# Reading a minibinder's interface with a Knr4/Smi1-like protein

The surface this binder covers is a patchwork of strand, helix and loop, with acidic side chains, arginines and aromatic rings. It belongs to a Knr4/Smi1-like domain-containing protein from Bacteroides, and the binder is an 88-residue miniprotein.

Target sequence: MTYKDFASRAMQQDKRNIFSASDKMPDRVPQSLCAFYKECNPVDVEINTEKYGVIRFYGIDELYRLCEEYYFYPKNVFIFATCNGDPFFMGEDNQIYTSLESEYRPEKVADNFTVFLESCFV

Starting binder: MDKVLIRVVIRDDNGDGRLERTFNFEVSKDLLKNGVLRVDYDDDDDDDDDDKIGSIEIPLKEVNEKKKKFTLISDDGKTVIVKYIFNA

Predicted structure:
Amino acid sequence: MTYKDFASRAMQQDKRNIFSASDKMPDRVPQSLCAFYKECNPVDVEINTEKYGVIRFYGIDELYRLCEEYYFYPKNVFIFATCNGDPFFMGEDNQIYTSLESEYRPEKVADNFTVFLESCFV
Amino acid sequence: MDKVLIRVVIRDDNGDGRLERTFNFEVSKDLLKNGVLRVDYDDDDDDDDDDKIGSIEIPLKEVNEKKKKFTLISDDGKTVIVKYIFNA
């Protein structure tokens, strides 16, 4: 699944989902995710998933606010989405984690970001 | 042990607008007994007008170690989820 395929599937699920290309790239964005935000920056995106429920994806202009709101998280993780306030984040290993209903208790959910995006529509 | 994390999630999925805003509050155990959280929220297009979107008062006695979640619906239809985040 390409990033554009993900955006198309998201918009098919709910026409209110909006993505846009972005020329901005904050330093905190992991290099492995730069193409995602450049091509498909989430403007207003919620994905209804069977496994987790509704996941909100955040745009690059919102990432700083996420970092501030979860100030008690380690600085070496990158939070990019939430489900009812439970964050989804990338570790230094480029694997995808969540921490359900806890302060910080990482549970692996995908080997990489692309696999995670695919899992949202299974 | 003297403080707990209370997470407030404000969601809206009615009509044309969608919202998920999360607030994390460190509160003392004394506040849990009879405290009330007042959460004021607005959109990100804050132009510093008097265009506040809303305010929600949450009685903290509704959540504790045994009853970890409390949900209410605001007068304007937003779902408010209050979570007691155990930090043992």

All structures and outcomes here are computed by a structure prediction model, not measured, and real binding may differ. Each round makes replacements in the binder and compares the variant with the best design so far.

## Round 1: phenylalanine in place of Leu5, arginine in place of Glu26

Problem: Is it correct that this variant outperforms the starting design in predicted binding?

Solution: No, it underperforms. Phe5 rests against the target's Phe72 and Glu103, as leucine does. Arg26 trades a hydrogen bond to the target's Tyr71 for a salt bridge with Glu103, while the binder's Ile85 loses touch with that glutamate. A new charge pair is no guarantee of improvement, though either replacement could be responsible.

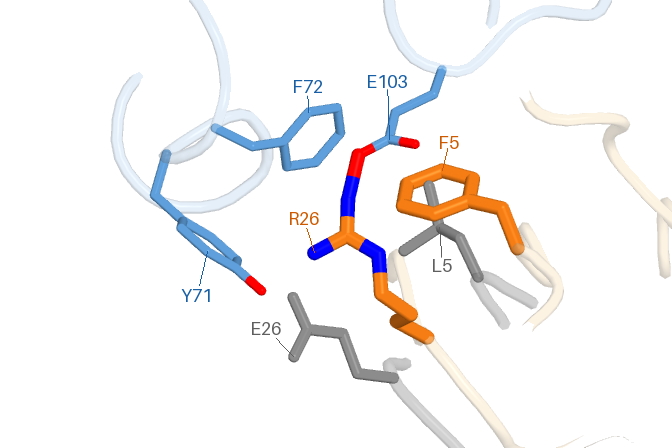
Phe5 and Arg26 with the target's Tyr71, Phe72 and Glu103, with old side chains gray, new ones orange and target residues blue. Throughout, dashed lines are the polar contacts of just the one model drawn; the text counts only contacts that most of the models share.

## Round 2: histidine in place of Asn24

Problem: Any predicted binding penalty from this replacement?

Solution: None; it is a bonus. On the binder's second strand, Asn24 hydrogen-bonds to the target's Glu69 and lies against Phe72. Histidine keeps all this and adds packing against Glu69 and Tyr70, probably because its ring offers both polar nitrogens and a flat face. His24 is carried forward.

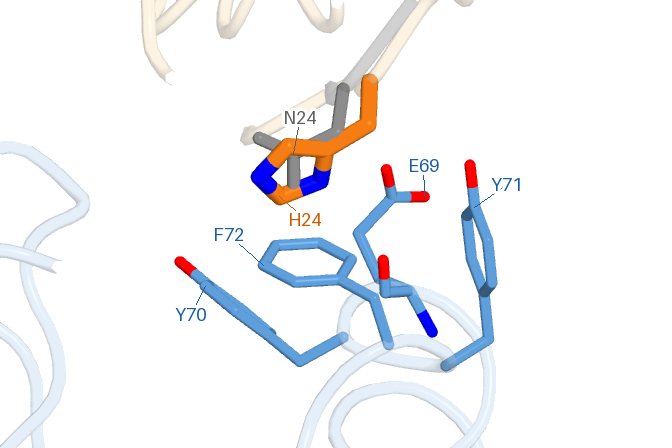
Histidine in place of Asn24, beside the target's Glu69, Tyr70, Tyr71 and Phe72.

## Round 3: arginine in place of Phe23, valine in place of Ile85

Problem: Would this pair tighten or loosen the modelled grip?

Solution: Neither, likely. Position 23 only grazes the target's Glu69 with either side chain. On the sixth strand, valine meets the target's Glu103 as isoleucine does, so the extra carbon seems unnecessary. Neither replacement is kept.

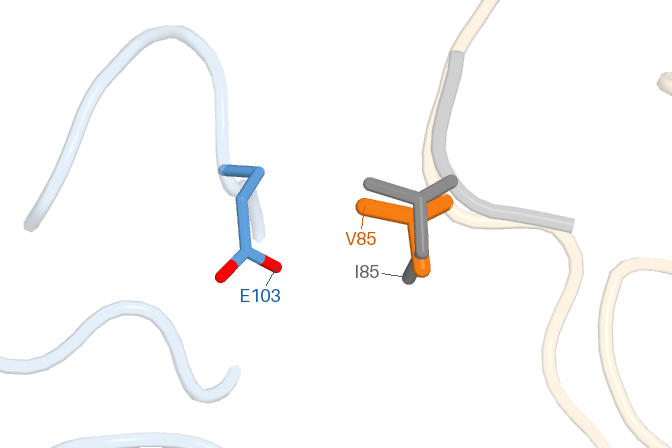
Valine in place of Ile85, beside the target's Glu103.

## Round 4: phenylalanine in place of Leu5, tryptophan in place of Phe86

Problem: This variant and the best design so far are predicted to bind about equally. True or false?

Solution: False; the variant does worse. Phe5 reaches the target's Tyr71 as well as Phe72, and Trp86 keeps Phe72 while exchanging Tyr104 for Glu103. Meanwhile, the binder's His24 loses some hydrogen bonding to Glu69, and its Glu26 lets go of Tyr71. The larger rings may crowd this aromatic patch.

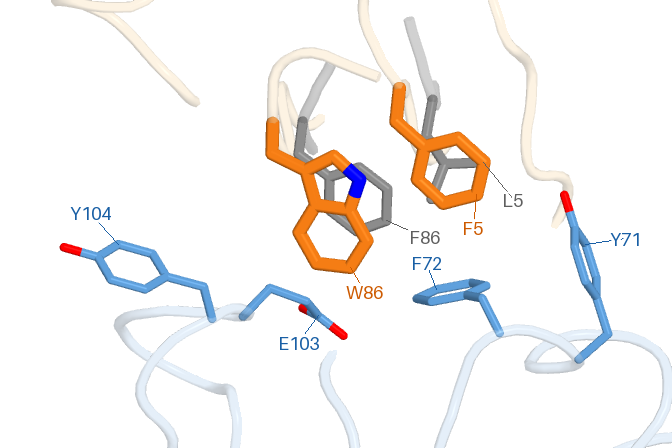
Phe5 and Trp86 with the target's Tyr71, Phe72, Glu103 and Tyr104.

## Round 5: tyrosine in place of Leu32

Problem: Is predicted binding diminished in this variant?

Solution: Yes, diminished. Position 32, in the binder's helix, makes no lasting target contact before or after. Yet His24 again loses hydrogen bonds to the target's Glu69, suggesting an indirect effect through the binder's fold.

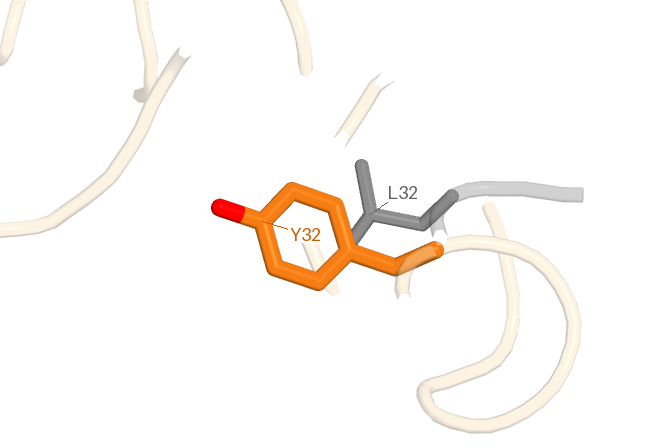
Tyrosine in place of Leu32, with no target residue close enough to draw.

## Round 6: tyrosine in place of Phe86

Problem: Characterise the effect on predicted binding.

Solution: Neutral: it is about unaltered. Phe86 lies against the target's Phe72 and Tyr104, whereas tyrosine, only a hydroxyl larger, finds no stable contact. That packing seems dispensable, and Phe86 stays.

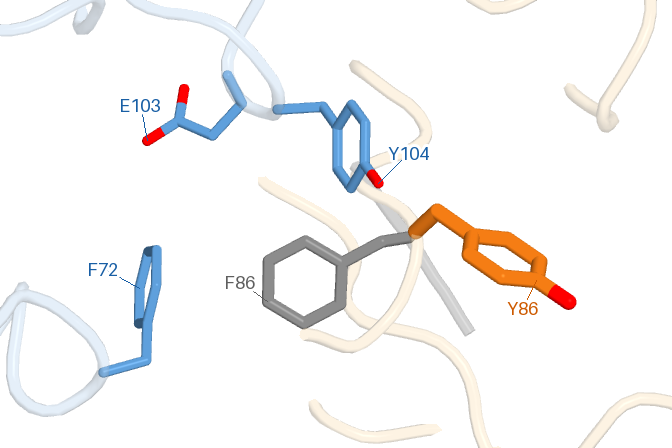
Tyrosine in place of Phe86, with the target's Phe72, Glu103 and Tyr104.

## Round 7: tyrosine in place of Ile81, glutamine in place of Phe86

Problem: Is this variant expected to outperform the best design so far?

Solution: No, it is on par. Tyr81, on the sixth strand, preserves isoleucine's packing against the target's Asn84. Gln86 merely brushes the target's Phe72, again suggesting that position 86 needs no ring. Neither is retained.

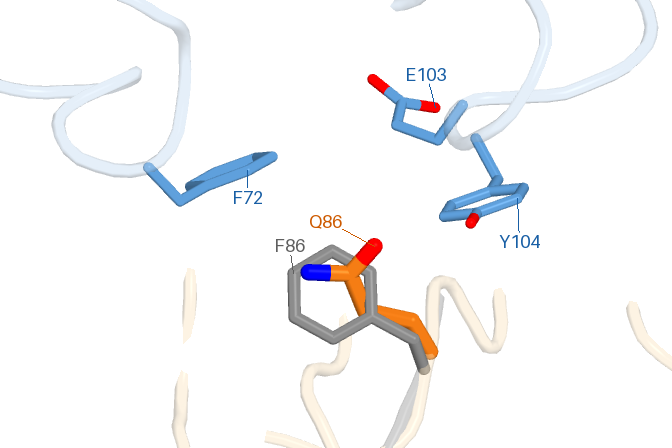
Glutamine in place of Phe86, with the target's Phe72, Glu103 and Tyr104.

## Round 8: serine in place of Asn34

Problem: Does serine here carry a predicted binding penalty?

Solution: None, and no bonus either. Both are small polar residues, and neither engages the target from this helix position. Asn34 stays.

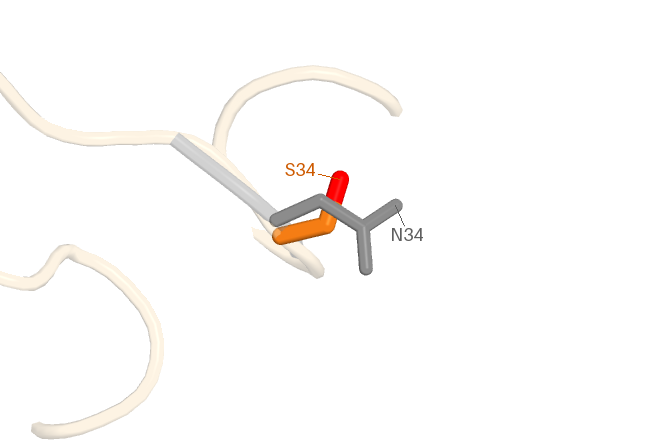
Serine in place of Asn34, with no target residue close enough to draw.

## Round 9: proline in place of Gly15, methionine in place of Phe86

Problem: Would these replacements tighten or loosen the predicted grip?

Solution: Tighten it. Met86 keeps the packing against the target's Phe72 and Tyr104 and adds Glu103, perhaps because a flexible chain fits between them better than a ring. Pro15, like glycine, only skims the target's Arg16, but may stiffen its loop. The credit cannot be divided, and both are carried forward.

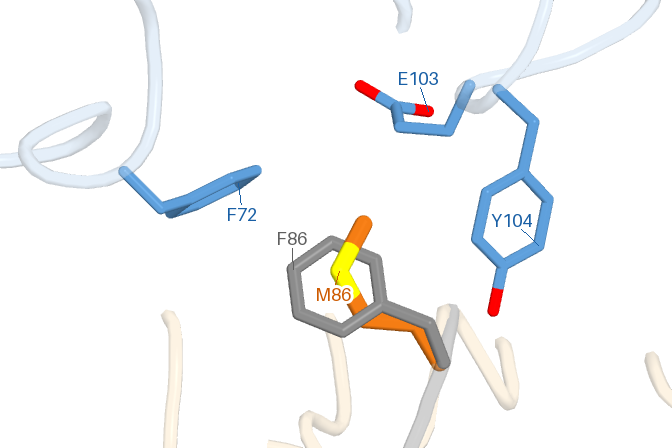
Methionine in place of Phe86, with the target's Phe72, Glu103 and Tyr104.

## Round 10: glycine in place of Met1, threonine in place of Ser55

Problem: True or false: predicted binding stays about equal to that of the best design so far?

Solution: False; it is far worse. Neither the chain's first residue nor position 55, on the fourth strand, holds onto the target, yet the binder shifts. Its Leu5 leaves the target's Phe72 and its Arg7 leaves Gly85, while its Arg18 settles against Asp44. These contacts do not reveal what triggers the move.

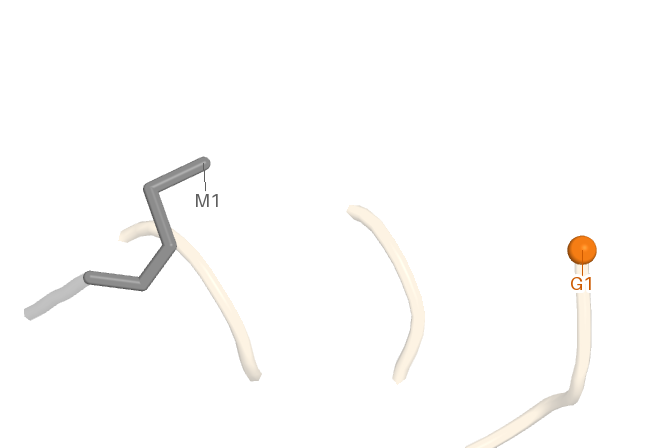
Glycine in place of Met1, with the old binder overlaid on the new pose and no target residue close enough to draw.

## Round 11: proline in place of Arg7, glutamate in place of Arg18

Problem: Do these replacements diminish predicted binding?

Solution: Yes, greatly, and the model can no longer place the binder reliably. On the first strand, Arg7 normally bonds to the target's Gly85 backbone and pairs with Asp86 and Glu103. On the second, Arg18 pairs with the target's Asp14 and Asp44. Proline may disrupt the strand, and glutamate would face like charges; either could be the cause.

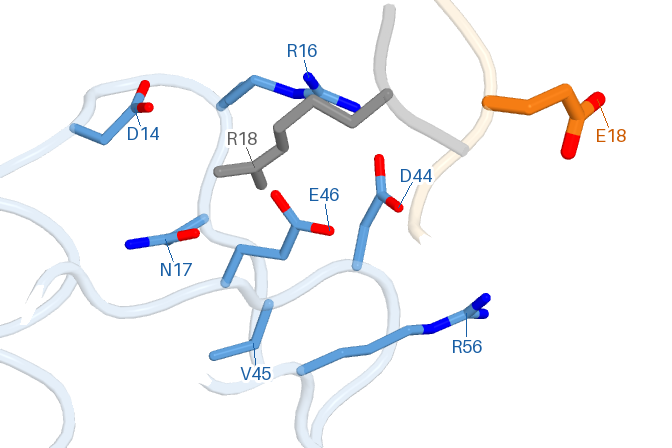
Glutamate in place of Arg18, with target residues including Asp14, Arg16, Asp44 and Glu46.

## Round 12: arginine in place of Phe23, serine in place of Lys52

Problem: How would you characterise this pair's effect on modelled binding?

Solution: Neutral, with little change. Arg23 again forms no salt bridge with the target's Glu69, and loop position 52 has no regular target partner with either residue. Neither is kept.

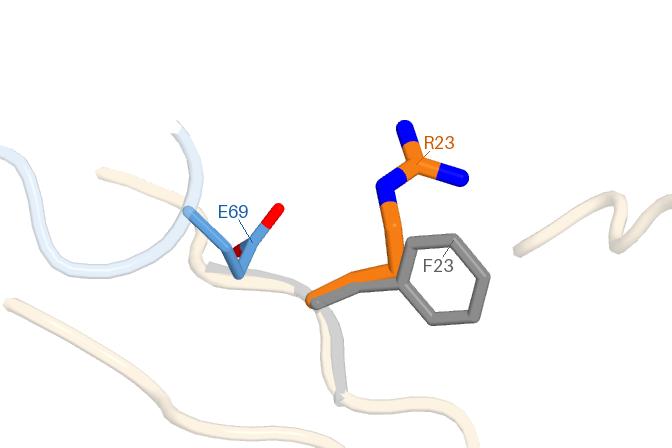
Arginine in place of Phe23, near the target's Glu69.

## Round 13: glycine in place of Met1

Problem: Is it correct that this replacement alone beats the best design so far in predicted binding?

Solution: No, it falls far short. The binder shifts as in round 10, again losing its hold on the target's Phe72 and Gly85, so glycine suffices without Thr55. Met1 has no persistent target contact, and its importance remains unexplained.

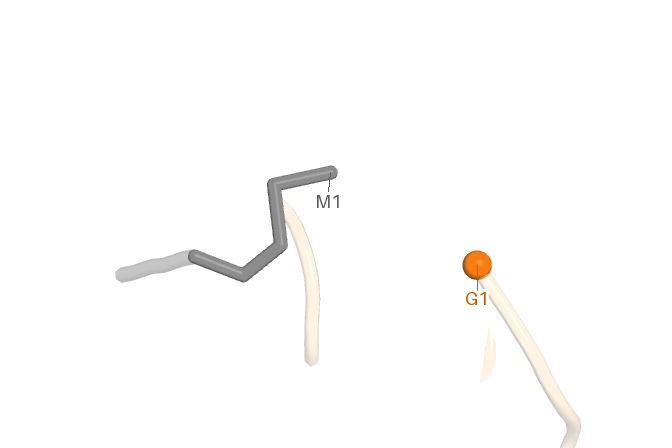
Glycine in place of Met1, with the old binder superimposed on the new pose and no target residue within drawing range.

## Round 14: methionine in place of Arg7, tryptophan in place of Glu26

Problem: Any expected binding penalty from this pair?

Solution: Yes, a penalty. Met7 packs against the target's Gly85 and Ser102 but cannot reproduce arginine's hydrogen bond to Gly85 or its salt bridges with Asp86 and Glu103. Trp26 still hydrogen-bonds to the target's Tyr71. The lost charge is a plausible cause, though it is not tested alone.

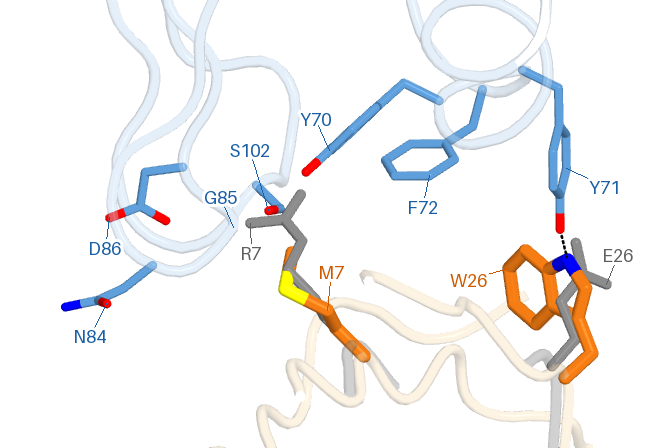
Met7 and Trp26 with target residues including Tyr71, Gly85, Asp86 and Ser102.

## Round 15: lysine in place of Asp13, tyrosine in place of Arg18

Problem: Does the modelled grip tighten or loosen?

Solution: Neither, likely. Lys13 gives up a salt bridge with the target's Arg16 and packs against it despite their like charges. Tyr18 loses the salt bridges with the target's Asp14 and Asp44, but spreads across Arg16, Asn17, Asp44, Val45 and Glu46 and still hydrogen-bonds to Asn17. Broad packing may compensate for the lost charge pairs. Neither replacement is adopted.

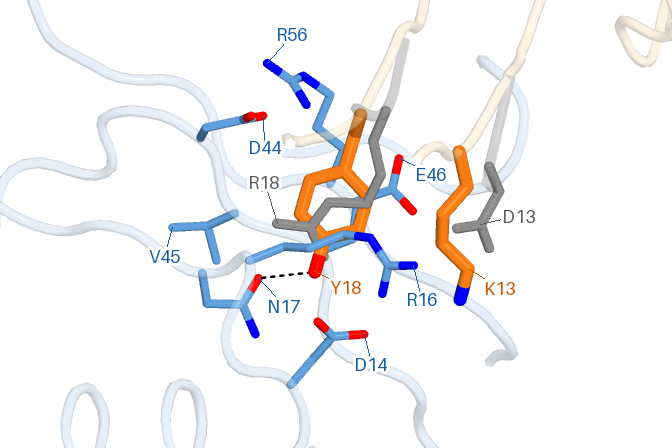
Tyr18 and Lys13 with target residues including Arg16, Asn17, Asp44 and Glu46.

## Round 16: lysine in place of Ile81

Problem: This variant matches the best design so far in predicted binding. True or false?

Solution: False; it is far worse. Lysine loses the packing against the target's Asn84, and the binder's Val9 slips off neighbouring Gly85. Since tyrosine preserves the Asn84 contact in round 7, this spot appears to suit a bulky, uncharged side chain.

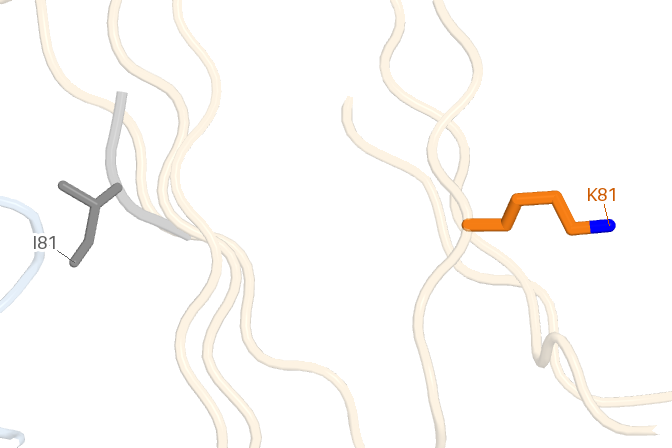
Lysine in place of Ile81, with the old binder overlaid on the new pose and no target residue close enough to draw.

## Round 17: phenylalanine in place of Glu20, leucine in place of Glu26

Problem: Is computed binding diminished in this variant?

Solution: Yes, sharply. Glu20, on the second strand, hydrogen-bonds to the target's Tyr58, Thr82 and Gly85 backbone, whereas phenylalanine only leans on Arg56. Leu26 also drops the hydrogen bond to the target's Tyr71. Nonpolar side chains cannot supply these bonds, which probably explains the combined loss.

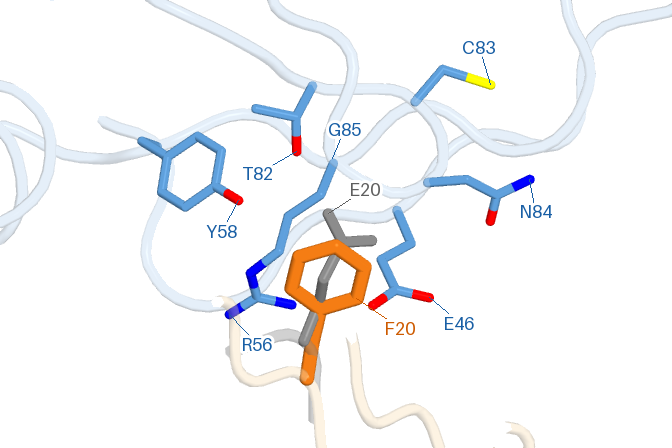
Phenylalanine in place of Glu20, with target residues including Arg56, Tyr58, Thr82 and Gly85.

## Round 18: glycine in place of Asn14

Problem: Characterise this replacement's predicted effect on binding.

Solution: Neutral. Position 14, on the first strand, hydrogen-bonds to the target's Arg16 through its own backbone, which glycine can do too. Asn14 stays.

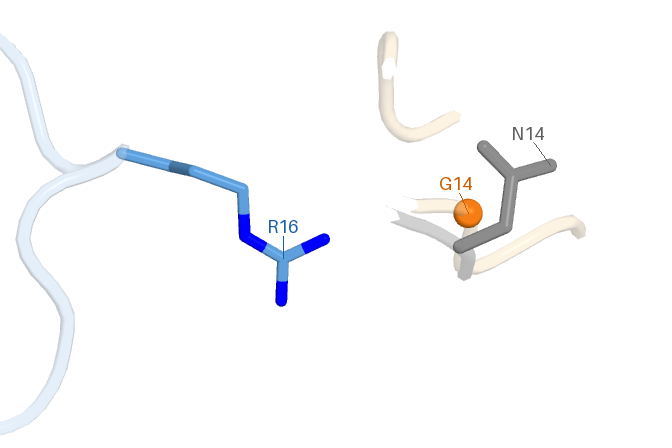
Glycine in place of Asn14, beside the target's Arg16.

## The resulting design

The best design overall comes from round 9 and carries Pro15, His24 and Met86. Its modelled interface is confident, and its predicted binding is far better than the starting design's.

Final binder: MDKVLIRVVIRDDNPDGRLERTFHFEVSKDLLKNGVLRVDYDDDDDDDDDDKIGSIEIPLKEVNEKKKKFTLISDDGKTVIVKYIMNA

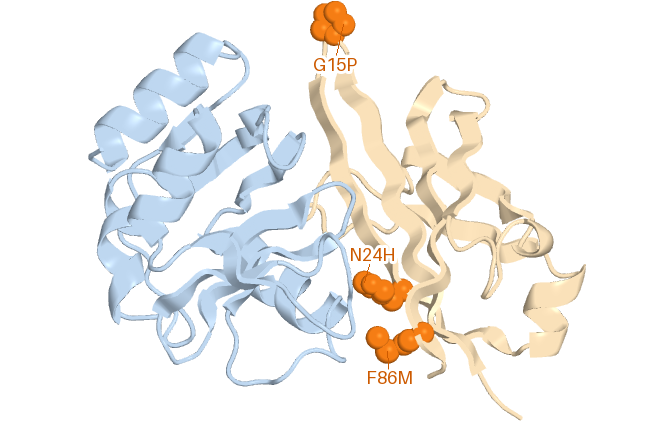
The final complex, with the target pale blue, the binder pale orange and side chains that differ from the start as orange spheres.

## What this target wants from a binder

At the target's Glu69, Tyr70 and Phe72, the predictions favor histidine at binder position 24, which both hydrogen-bonds and packs. Nearby, they favor Leu5, a hydrogen-bonding Glu26, and Met86 when accompanied by Pro15.

Around the target's Asn84, Gly85 and Asp86, they favor a bulky, uncharged residue at binder position 81. They also favor a positive Arg7 and a hydrogen-bonding Glu20, although that evidence comes from paired replacements. Facing the target's Arg16 and Asp44, binder position 18 accepts arginine or, alongside Lys13, tyrosine.

The predictions argue against lysine at 81, Pro7 combined with Glu18, and nonpolar residues at 20 and 26 together. Both variants with Phe5 also fare worse. Finally, the predictions favor keeping Met1 and Leu32, since residues with no lasting target contact can still influence how the binder sits.